Target, actin-related protein 2/3 complex subunit 3 from Neoptera: MPAFHSSFLKPLEIIGNTAILPIKTQFTGPAPLDVSQDTDIIDEALYYFRANVFFRTYEIKSEADRLLIYITLYITECLKKLQRCSNKSQGQNEMYSLAISRFDIPGDPGFPLNSVYGKPQSQKEADFLRGYLTQVRQETGLRVCEKVFGEDGKPSKWWLCFAKRKFMDKSLSGPGQ

Starting minibinder: EEIKLSKEELKDIEEQLKEIAEDFDKDDLKEFKELIKKDFPKVDEEFKKFLDRFFKEELEKFEQ

The predicted pose of the binder on its target:
Amino acid sequence: MPAFHSSFLKPLEIIGNTAILPIKTQFTGPAPLDVSQDTDIIDEALYYFRANVFFRTYEIKSEADRLLIYITLYITECLKKLQRCSNKSQGQNEMYSLAISRFDIPGDPGFPLNSVYGKPQSQKEADFLRGYLTQVRQETGLRVCEKVFGEDGKPSKWWLCFAKRKFMDKSLSGPGQ
Amino acid sequence: EEIKLSKEELKDIEEQLKEIAEDFDKDDLKEFKELIKKDFPKVDEEFKKFLDRFFKEELEKFEQ
């Protein structure tokens, strides 16, 4: 099944077959720095989200696609939480809590797509990937909250209406996921 | 390049669009149409025709 794929085809580092790409963030963590200020993988995931989220399958074409998939699944979790928020401040609090809550990474028994991801080769790599994905979750949640509550602070139906879609028939929050 | 979808994939997307639009009024549905067409910029003509037909049929429900 065709879908929109990542353009970030030259990662400097790969863990668990997942690209470790720079992100534009002020959250502390191990993400590589890129001062170019161009679009990052999170911008790309948001740009494709309202199309990609419809797909029940996704042909992985690169390690960056694995990160794109993770972010797409995480955006859905963000939208589920933001449905219950009345304003941006409440949304920001919920996104902070969601980002730092316990989560599975590739290789953990509860991770929903272990069949198409690799696991970290060491505990050091696992710790790095967990820190990296925490940073990605924090920044993604911040940006999704901006999309949902925008300039006027009112919740956007045009983002929230996708909260019940199930990209690749998977969820980061389900049992066995 | 262009997204090409099988008949089965189009049917699945149709069902998902119906679920999203279930509680939309006519004005919401018109705005949703423009959003979906904008968010799928590189789709083939068959998919574009599918979207046009889908939204035409959904909007007609408000005229009956």

All structures and binding outcomes described here are predictions, with no experimental measurements behind them.

## Candidate 1: E9F and I13L

Both mutations lie in the binder's first helix, where Glu9 only grazes target Pro2 and Ile13 rests against target Phe54. The pair is predicted to improve binding, and this candidate becomes the working design. Phe9 lies against target Phe54 and Phe55, Leu13 keeps the Phe54 contact, and binder Phe40 gains target Phe4. Replacing a carboxylate with a ring beside two aromatic residues probably explains the gain, although neither mutation is tested alone.

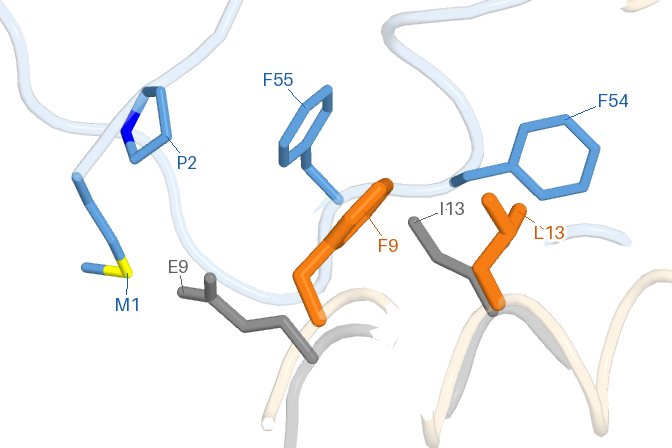
E9F and I13L near target Pro2, Phe54 and Phe55, with old side chains in gray, new ones in orange and target residues in blue. Throughout, dashed lines are the polar contacts of just the one model drawn; only those that persist from model to model count as bonds in the text.

## Candidate 2: E31Q and P41K

In the binder, Glu31 of helix 2 touches and hydrogen-bonds to target Trp158, and Pro41 in the following loop meets target Phe4. Predicted binding is essentially unchanged, so neither mutation is kept. Gln31 stays against Trp158 without the hydrogen bond. Lys41 retains Phe4 and reaches target Tyr47, bonding to its backbone, while binder Phe40 loses Phe4. These changes may cancel, or each may matter little.

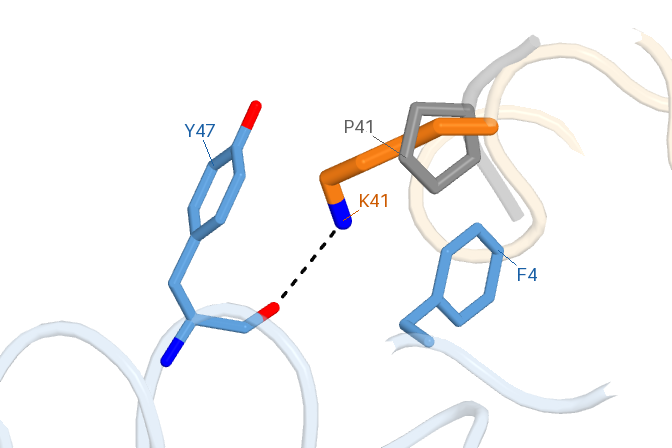
P41K beside target Phe4 and Tyr47.

## Candidate 3: E31W and F32L

Glu31 and Phe32, neighbors on binder helix 2, both touch target Trp158, the glutamate also through a hydrogen bond. The calculation strongly disfavors this candidate, and it is dropped. Trp31 keeps the contact but not the bond, Leu32 has no stable partner on the target, and binder Phe24 and Leu35 both lose Trp158. Extra bulk at 31, a missing ring at 32, or both may disturb the cluster around the target's indole.

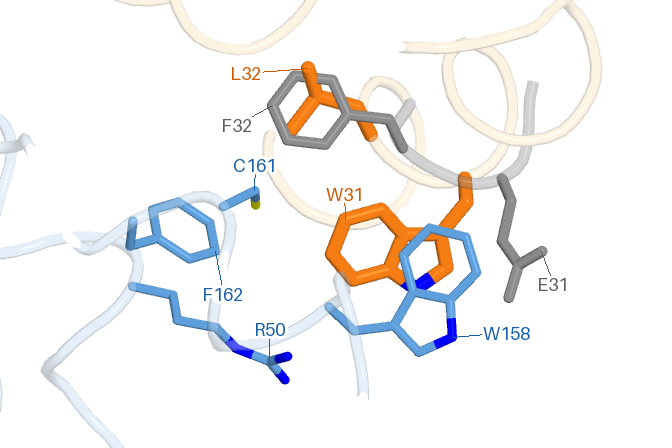
E31W and F32L with target Arg50, Trp158, Cys161 and Phe162.

## Candidate 4: F9Q and E19G

On binder helix 1, Phe9 covers target Phe54 and Phe55, and Glu19 forms a salt bridge with target Arg165. The candidate is predicted to bind more weakly and is set aside. Gln9 touches only target Met1, Gly19 makes no lasting contact, and binder Phe40 trades target Phe4 for Phe55. Lost aromatic contact, the missing salt bridge and glycine's poor helix propensity could all contribute.

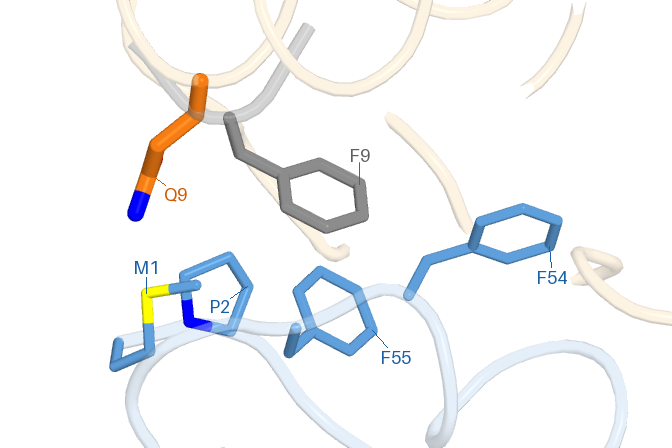
F9Q with target Met1, Pro2, Phe54 and Phe55.

## Candidate 5: L5V and P41R

Two binder loop residues change: Leu5, which touches target Phe55, and Pro41, which touches target Phe4. The prediction is about level with the working design, which stays. Val5 contacts target Pro2 instead of Phe55. Arg41 adds hydrogen bonds to target Tyr47 and binder Gln16 bonds to target Arg165, while binder Phe40 loses Phe4. As with lysine at 41, reaching Tyr47 brings no evident net benefit.

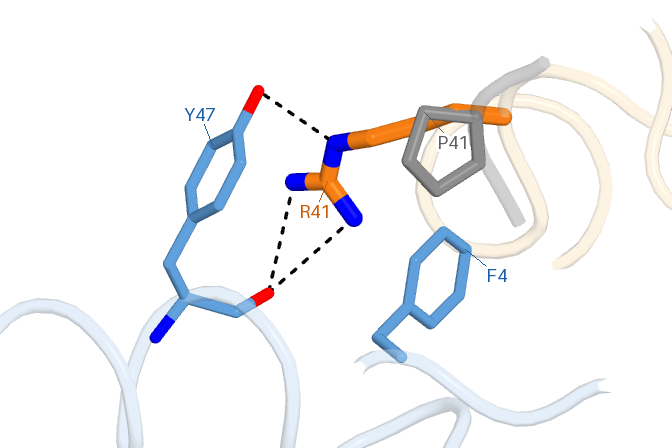
P41R beside target Phe4 and Tyr47.

## Candidate 6: F9M and L17E

Binder Phe9 and Leu17 both meet target Phe54 from helix 1, and Phe9 also meets target Phe55. These mutations are expected to reduce affinity sharply and are discarded. The binder cannot be placed reliably, so its new contacts are unknown. A charge at 17 beside the nonpolar Phe54 is a plausible cause, perhaps compounded by losing the ring at 9.

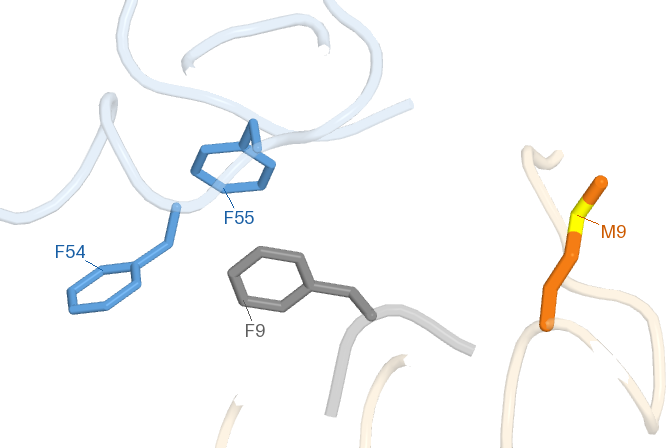
F9M near target Phe54 and Phe55, with the variant superimposed on the working design's pose.

## Candidate 7: F9M and F40K

Binder Phe9 contacts target Phe54 and Phe55, while Phe40, in the loop after helix 2, contacts target Phe4, Ala51 and Phe54. This candidate comes out far behind in the prediction and is not kept. Met9 retains only Phe55, and Lys40 touches target Met1 and Ala51. Binder Ile36 also loses Phe54, and binder Asp39 no longer lies against target Arg50. Uncovering Phe54 from several sides is the likely cost, though the share of each mutation is unresolved.

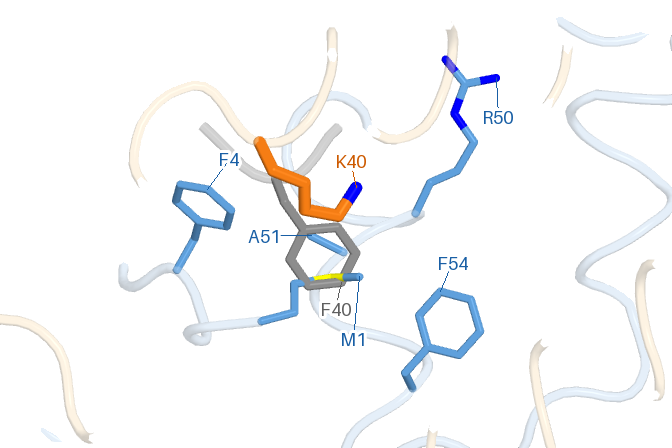
F40K among target Met1, Phe4, Arg50, Ala51 and Phe54.

## Candidate 8: F24K and L35F

Phe24, in the loop between the binder's first two helices, lies against target Lys157, Trp158 and Cys161. Leu35 on helix 2 meets target Arg50, Trp158 and Phe162. The pair is predicted to impair binding severely, leaving the working design in place. Lys24 keeps only Trp158. Phe35 retains the leucine's partners and adds target Trp159 and a backbone hydrogen bond to Arg50, but binder Ile3, Leu5 and Asp28 each lose a contact. Removing the ring at 24 may outweigh the additions, or the bulkier residue at 35 may shift the binder.

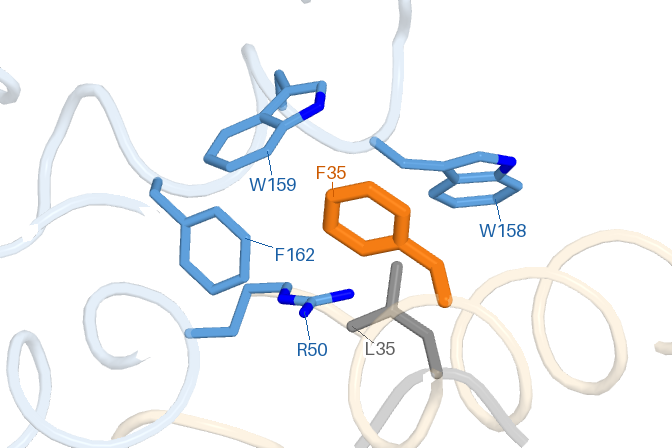
L35F with target Arg50, Trp158, Trp159 and Phe162.

## Candidate 9: L35I and L59I

Binder Leu35 touches target Arg50, Trp158 and Phe162, whereas Leu59 on helix 3 has no persistent target contact. The calculation shows no clear preference, and neither mutation is adopted. Ile35 keeps only Trp158, binder Phe32 picks up Phe162, and Ile59 remains out of contact. Leucine's wider reach at 35 appears dispensable.

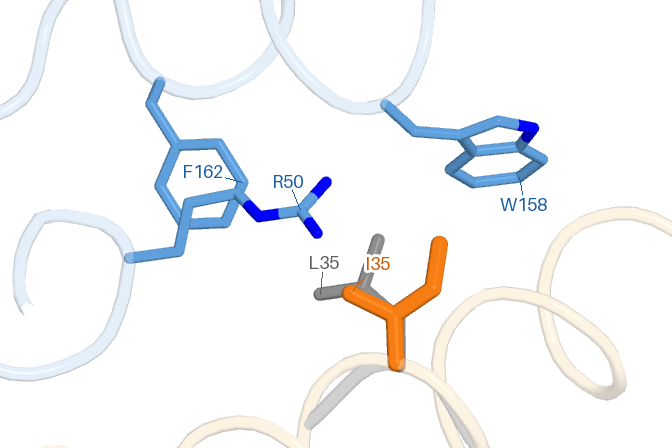
L35I with target Arg50, Trp158 and Phe162.

## Candidate 10: K4H and L5Y

In the binder's N-terminal loop, Lys4 brushes target Pro2 and Leu5 rests on target Phe55. The candidate is predicted to bind more tightly and becomes the working design. His4 remains marginal, while Tyr5 spans both Pro2 and Phe55. Binder Gln16 gains a hydrogen bond to target Arg165, and binder Ile3 and Phe40 lose target Phe4. A broad ring suits proline and phenylalanine surfaces and offers a plausible explanation, but a contribution from His4 cannot be excluded.

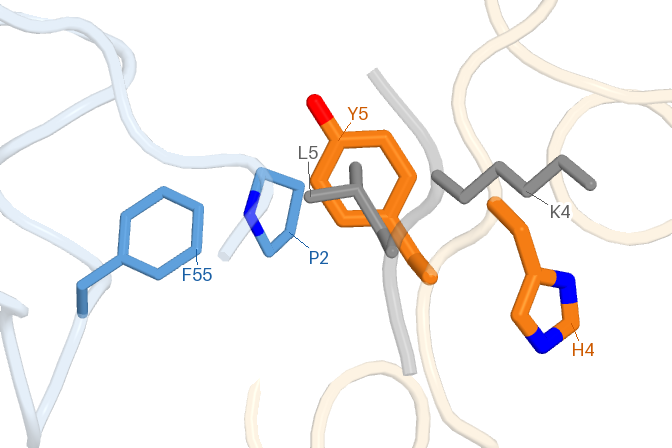
L5Y and K4H beside target Pro2 and Phe55.

## Candidate 11: E19D and D28E

Binder Glu19 pairs with target Arg165, and Asp28 on helix 2 pairs with target Lys157 while touching target Trp158. No appreciable change in affinity is expected, so the working design stands. Both salt bridges survive and Asp19 lies against Arg165, although binder Gln16 loses its bond to that arginine. Side-chain length seems to matter little at these sites when the charge is preserved.

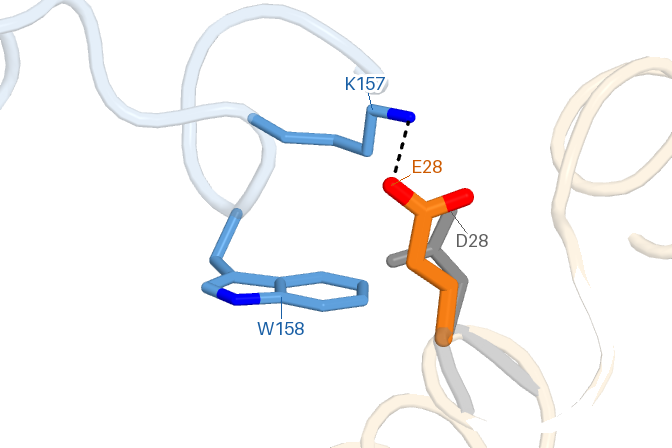
D28E beside target Lys157 and Trp158.

## Candidate 12: L35I and K42N

Binder Leu35 contacts target Arg50, Trp158 and Phe162, and loop residue Lys42 has no regular partner on the target. The candidate roughly ties with the working design in the prediction and is not carried forward. Ile35 again touches only Trp158, and Asn42 adds no contact. Binder Phe32 does not pick up Phe162 this time, suggesting that isoleucine is tolerated without that compensation.

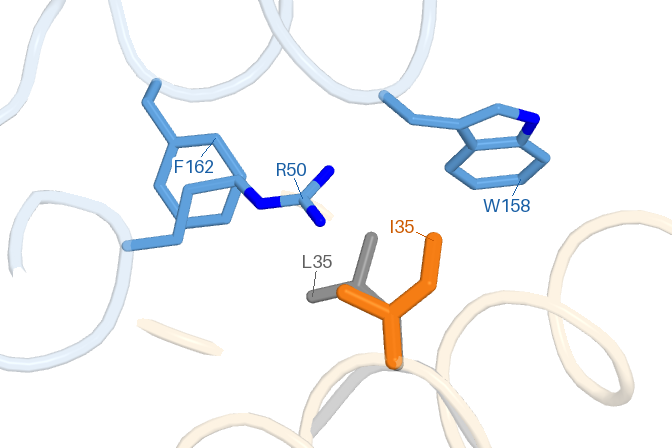
L35I near target Arg50, Trp158 and Phe162.

## Candidate 13: A21V and E31Q

Ala21 on binder helix 1 makes no consistent target contact, while binder Glu31 hydrogen-bonds to target Trp158. Computed binding stays about the same, and the working design is retained. Val21 remains off the interface, and Gln31 touches Trp158 without the bond. Binder Phe32 gains target Phe162, and binder Gln16 loses its bond to target Arg165. Together with candidate 2, this suggests that the hydrogen bond from position 31 contributes little.

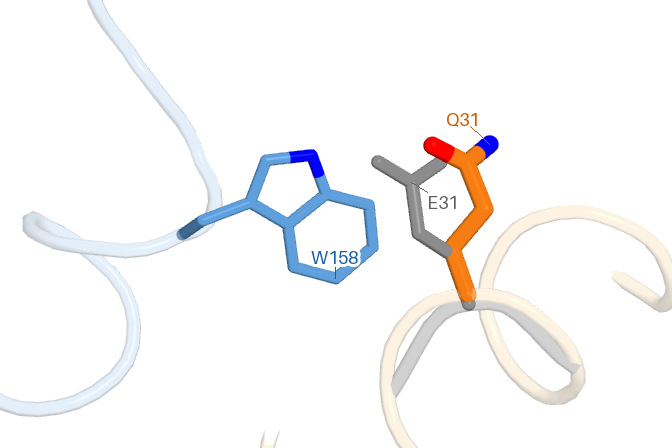
E31Q beside target Trp158.

## Candidate 14: F9L and D12F

Binder Phe9 sits against target Phe54 and Phe55, and Asp12, one helical turn along, forms a salt bridge with target Arg56. Much weaker binding is predicted, and both mutations are dropped. Leu9 touches target Pro2 and Phe55 but misses Phe54, while Phe12 meets Arg56 without pairing with its charge. Binder Gln16 loses its hydrogen bond to the Phe54 backbone, and binder Ile36 loses its Phe54 contact. Both a looser hold on Phe54 and the missing salt bridge may be responsible.

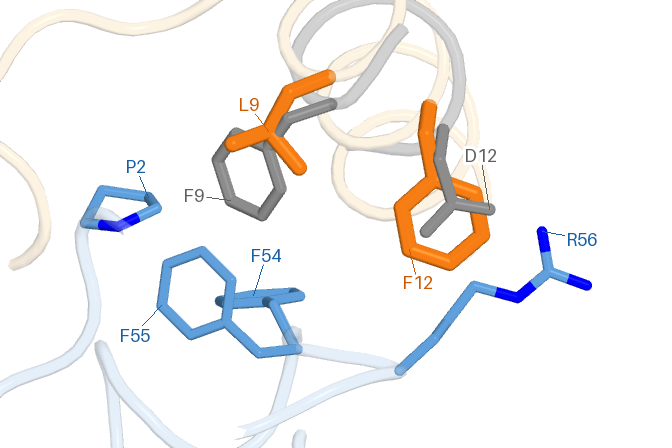
F9L and D12F with target Pro2, Phe54, Phe55 and Arg56.

## Candidate 15: Y5F and D39A

Binder Tyr5 covers target Pro2 and Phe55, and Asp39 at the end of helix 2 forms a salt bridge with target Arg50. The pair is about neutral in the calculation and is not adopted. Phe5 keeps both partners, and Ala39 still touches Arg50. Binder Ile3 and Phe40 regain target Phe4, while binder Gln16 loses its bond to target Arg165. Neither the tyrosine hydroxyl nor this salt bridge appears essential.

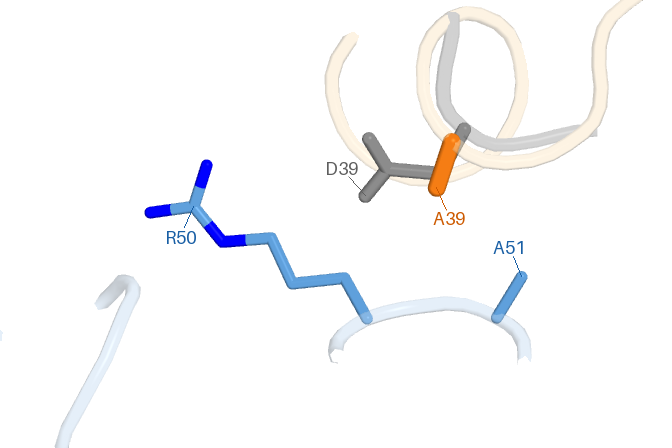
D39A beside target Arg50 and Ala51.

## Candidate 16: E19R and F32V

Binder Glu19 pairs with target Arg165, and binder Phe32 leans on target Trp158. The mutations are expected to reduce affinity greatly and are not kept. Arg19 scarcely reaches Arg165. Val32 still touches Trp158, but binder Glu31 loses its hydrogen bond there, Asp28 no longer lies against target Lys157, and Ile36 leaves target Phe54. Charge repulsion at 19 and poorer seating of helix 2 around the smaller valine are both plausible causes.

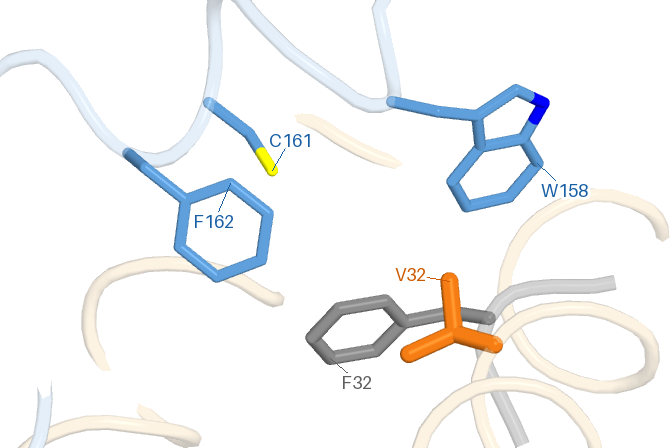
F32V with target Trp158, Cys161 and Phe162.

## Candidate 17: L13D and F24Y

Binder Leu13 contacts target Phe54, and binder Phe24 contacts target Lys157, Trp158 and Cys161. In the prediction this candidate falls far behind the working design, which is retained. No dependable model of the complex emerges, so contacts cannot explain the result. Burying aspartate against Phe54 is the more drastic chemical change, but the added hydroxyl at 24 may also fit poorly.

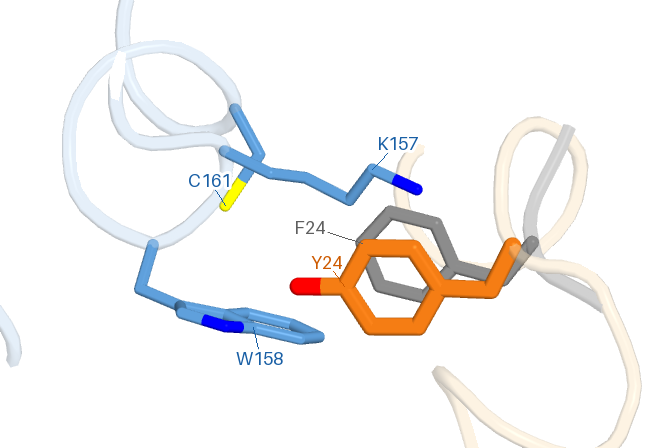
F24Y near target Lys157, Trp158 and Cys161, with the variant superimposed on the working design's pose.

## Candidate 18: E31K and L35I

On binder helix 2, Glu31 hydrogen-bonds to target Trp158, and Leu35 touches target Arg50, Trp158 and Phe162. Predicted affinity hardly moves, and neither mutation is kept. Lys31 and Ile35 each contact only Trp158, with no hydrogen bond. Position 31 apparently accepts even a reversed charge, perhaps because a flexible side chain can still lie along the indole.

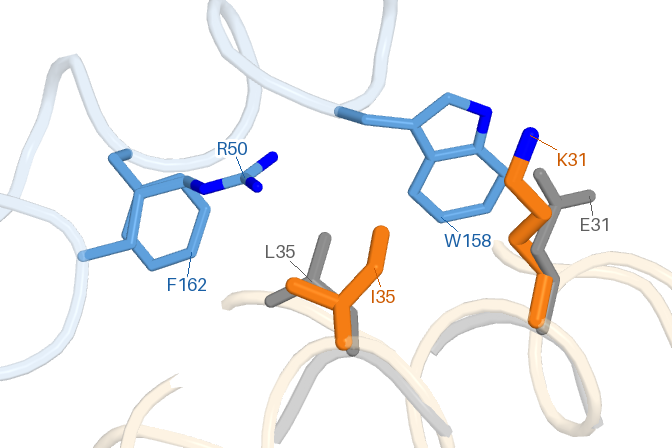
L35I and E31K with target Arg50, Trp158 and Phe162.

## What the predictions favor

The best design overall is candidate 10, which carries K4H, L5Y, E9F and I13L. It is predicted to bind more tightly than the starting design, and its interface is modelled with confidence.

Final sequence: EEIHYSKEFLKDLEEQLKEIAEDFDKDDLKEFKELIKKDFPKVDEEFKKFLDRFFKEELEKFEQ

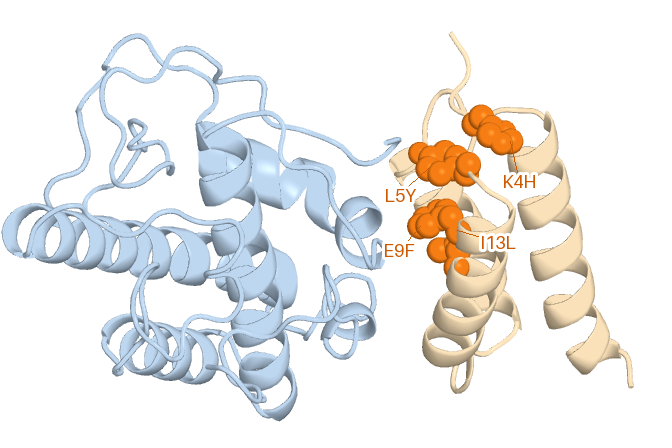
The whole final complex, with the target in pale blue, the binder in pale orange and side chains that differ from the start as orange spheres.

The predictions favor nonpolar cover over two aromatic patches on the target. At the first, target Phe54 is surrounded by binder Phe9, Leu13, Leu17, Ile20, Ile36 and Phe40, with binder Gln16 bonding to its backbone. Phenylalanine is the only residue tried at 9 that reaches both target Phe54 and Phe55, and either tyrosine or phenylalanine at 5 extends the cover to target Pro2. At the second patch, around target Trp158, the favored designs keep phenylalanine at binder positions 24 and 32, with leucine or isoleucine at 35.

Around these patches, the favored designs keep acidic residues at binder positions 12, 19 and 28, facing target Arg56, Arg165 and Lys157, respectively. Either aspartate or glutamate serves at 19 and 28. The hydrogen bond from 31 and the salt bridge from 39 appear optional, and extra hydrogen bonds from 41 bring no predicted gain.

The changes to avoid are inferred from paired mutations, so no single one is proven costly. The calculation disfavors candidates that put a charge at binder position 13, 17, 24 or 40, remove the ring at 9 or 32, give up the acid at 12 or 19, or place a bulky aromatic side chain at 31 or 35.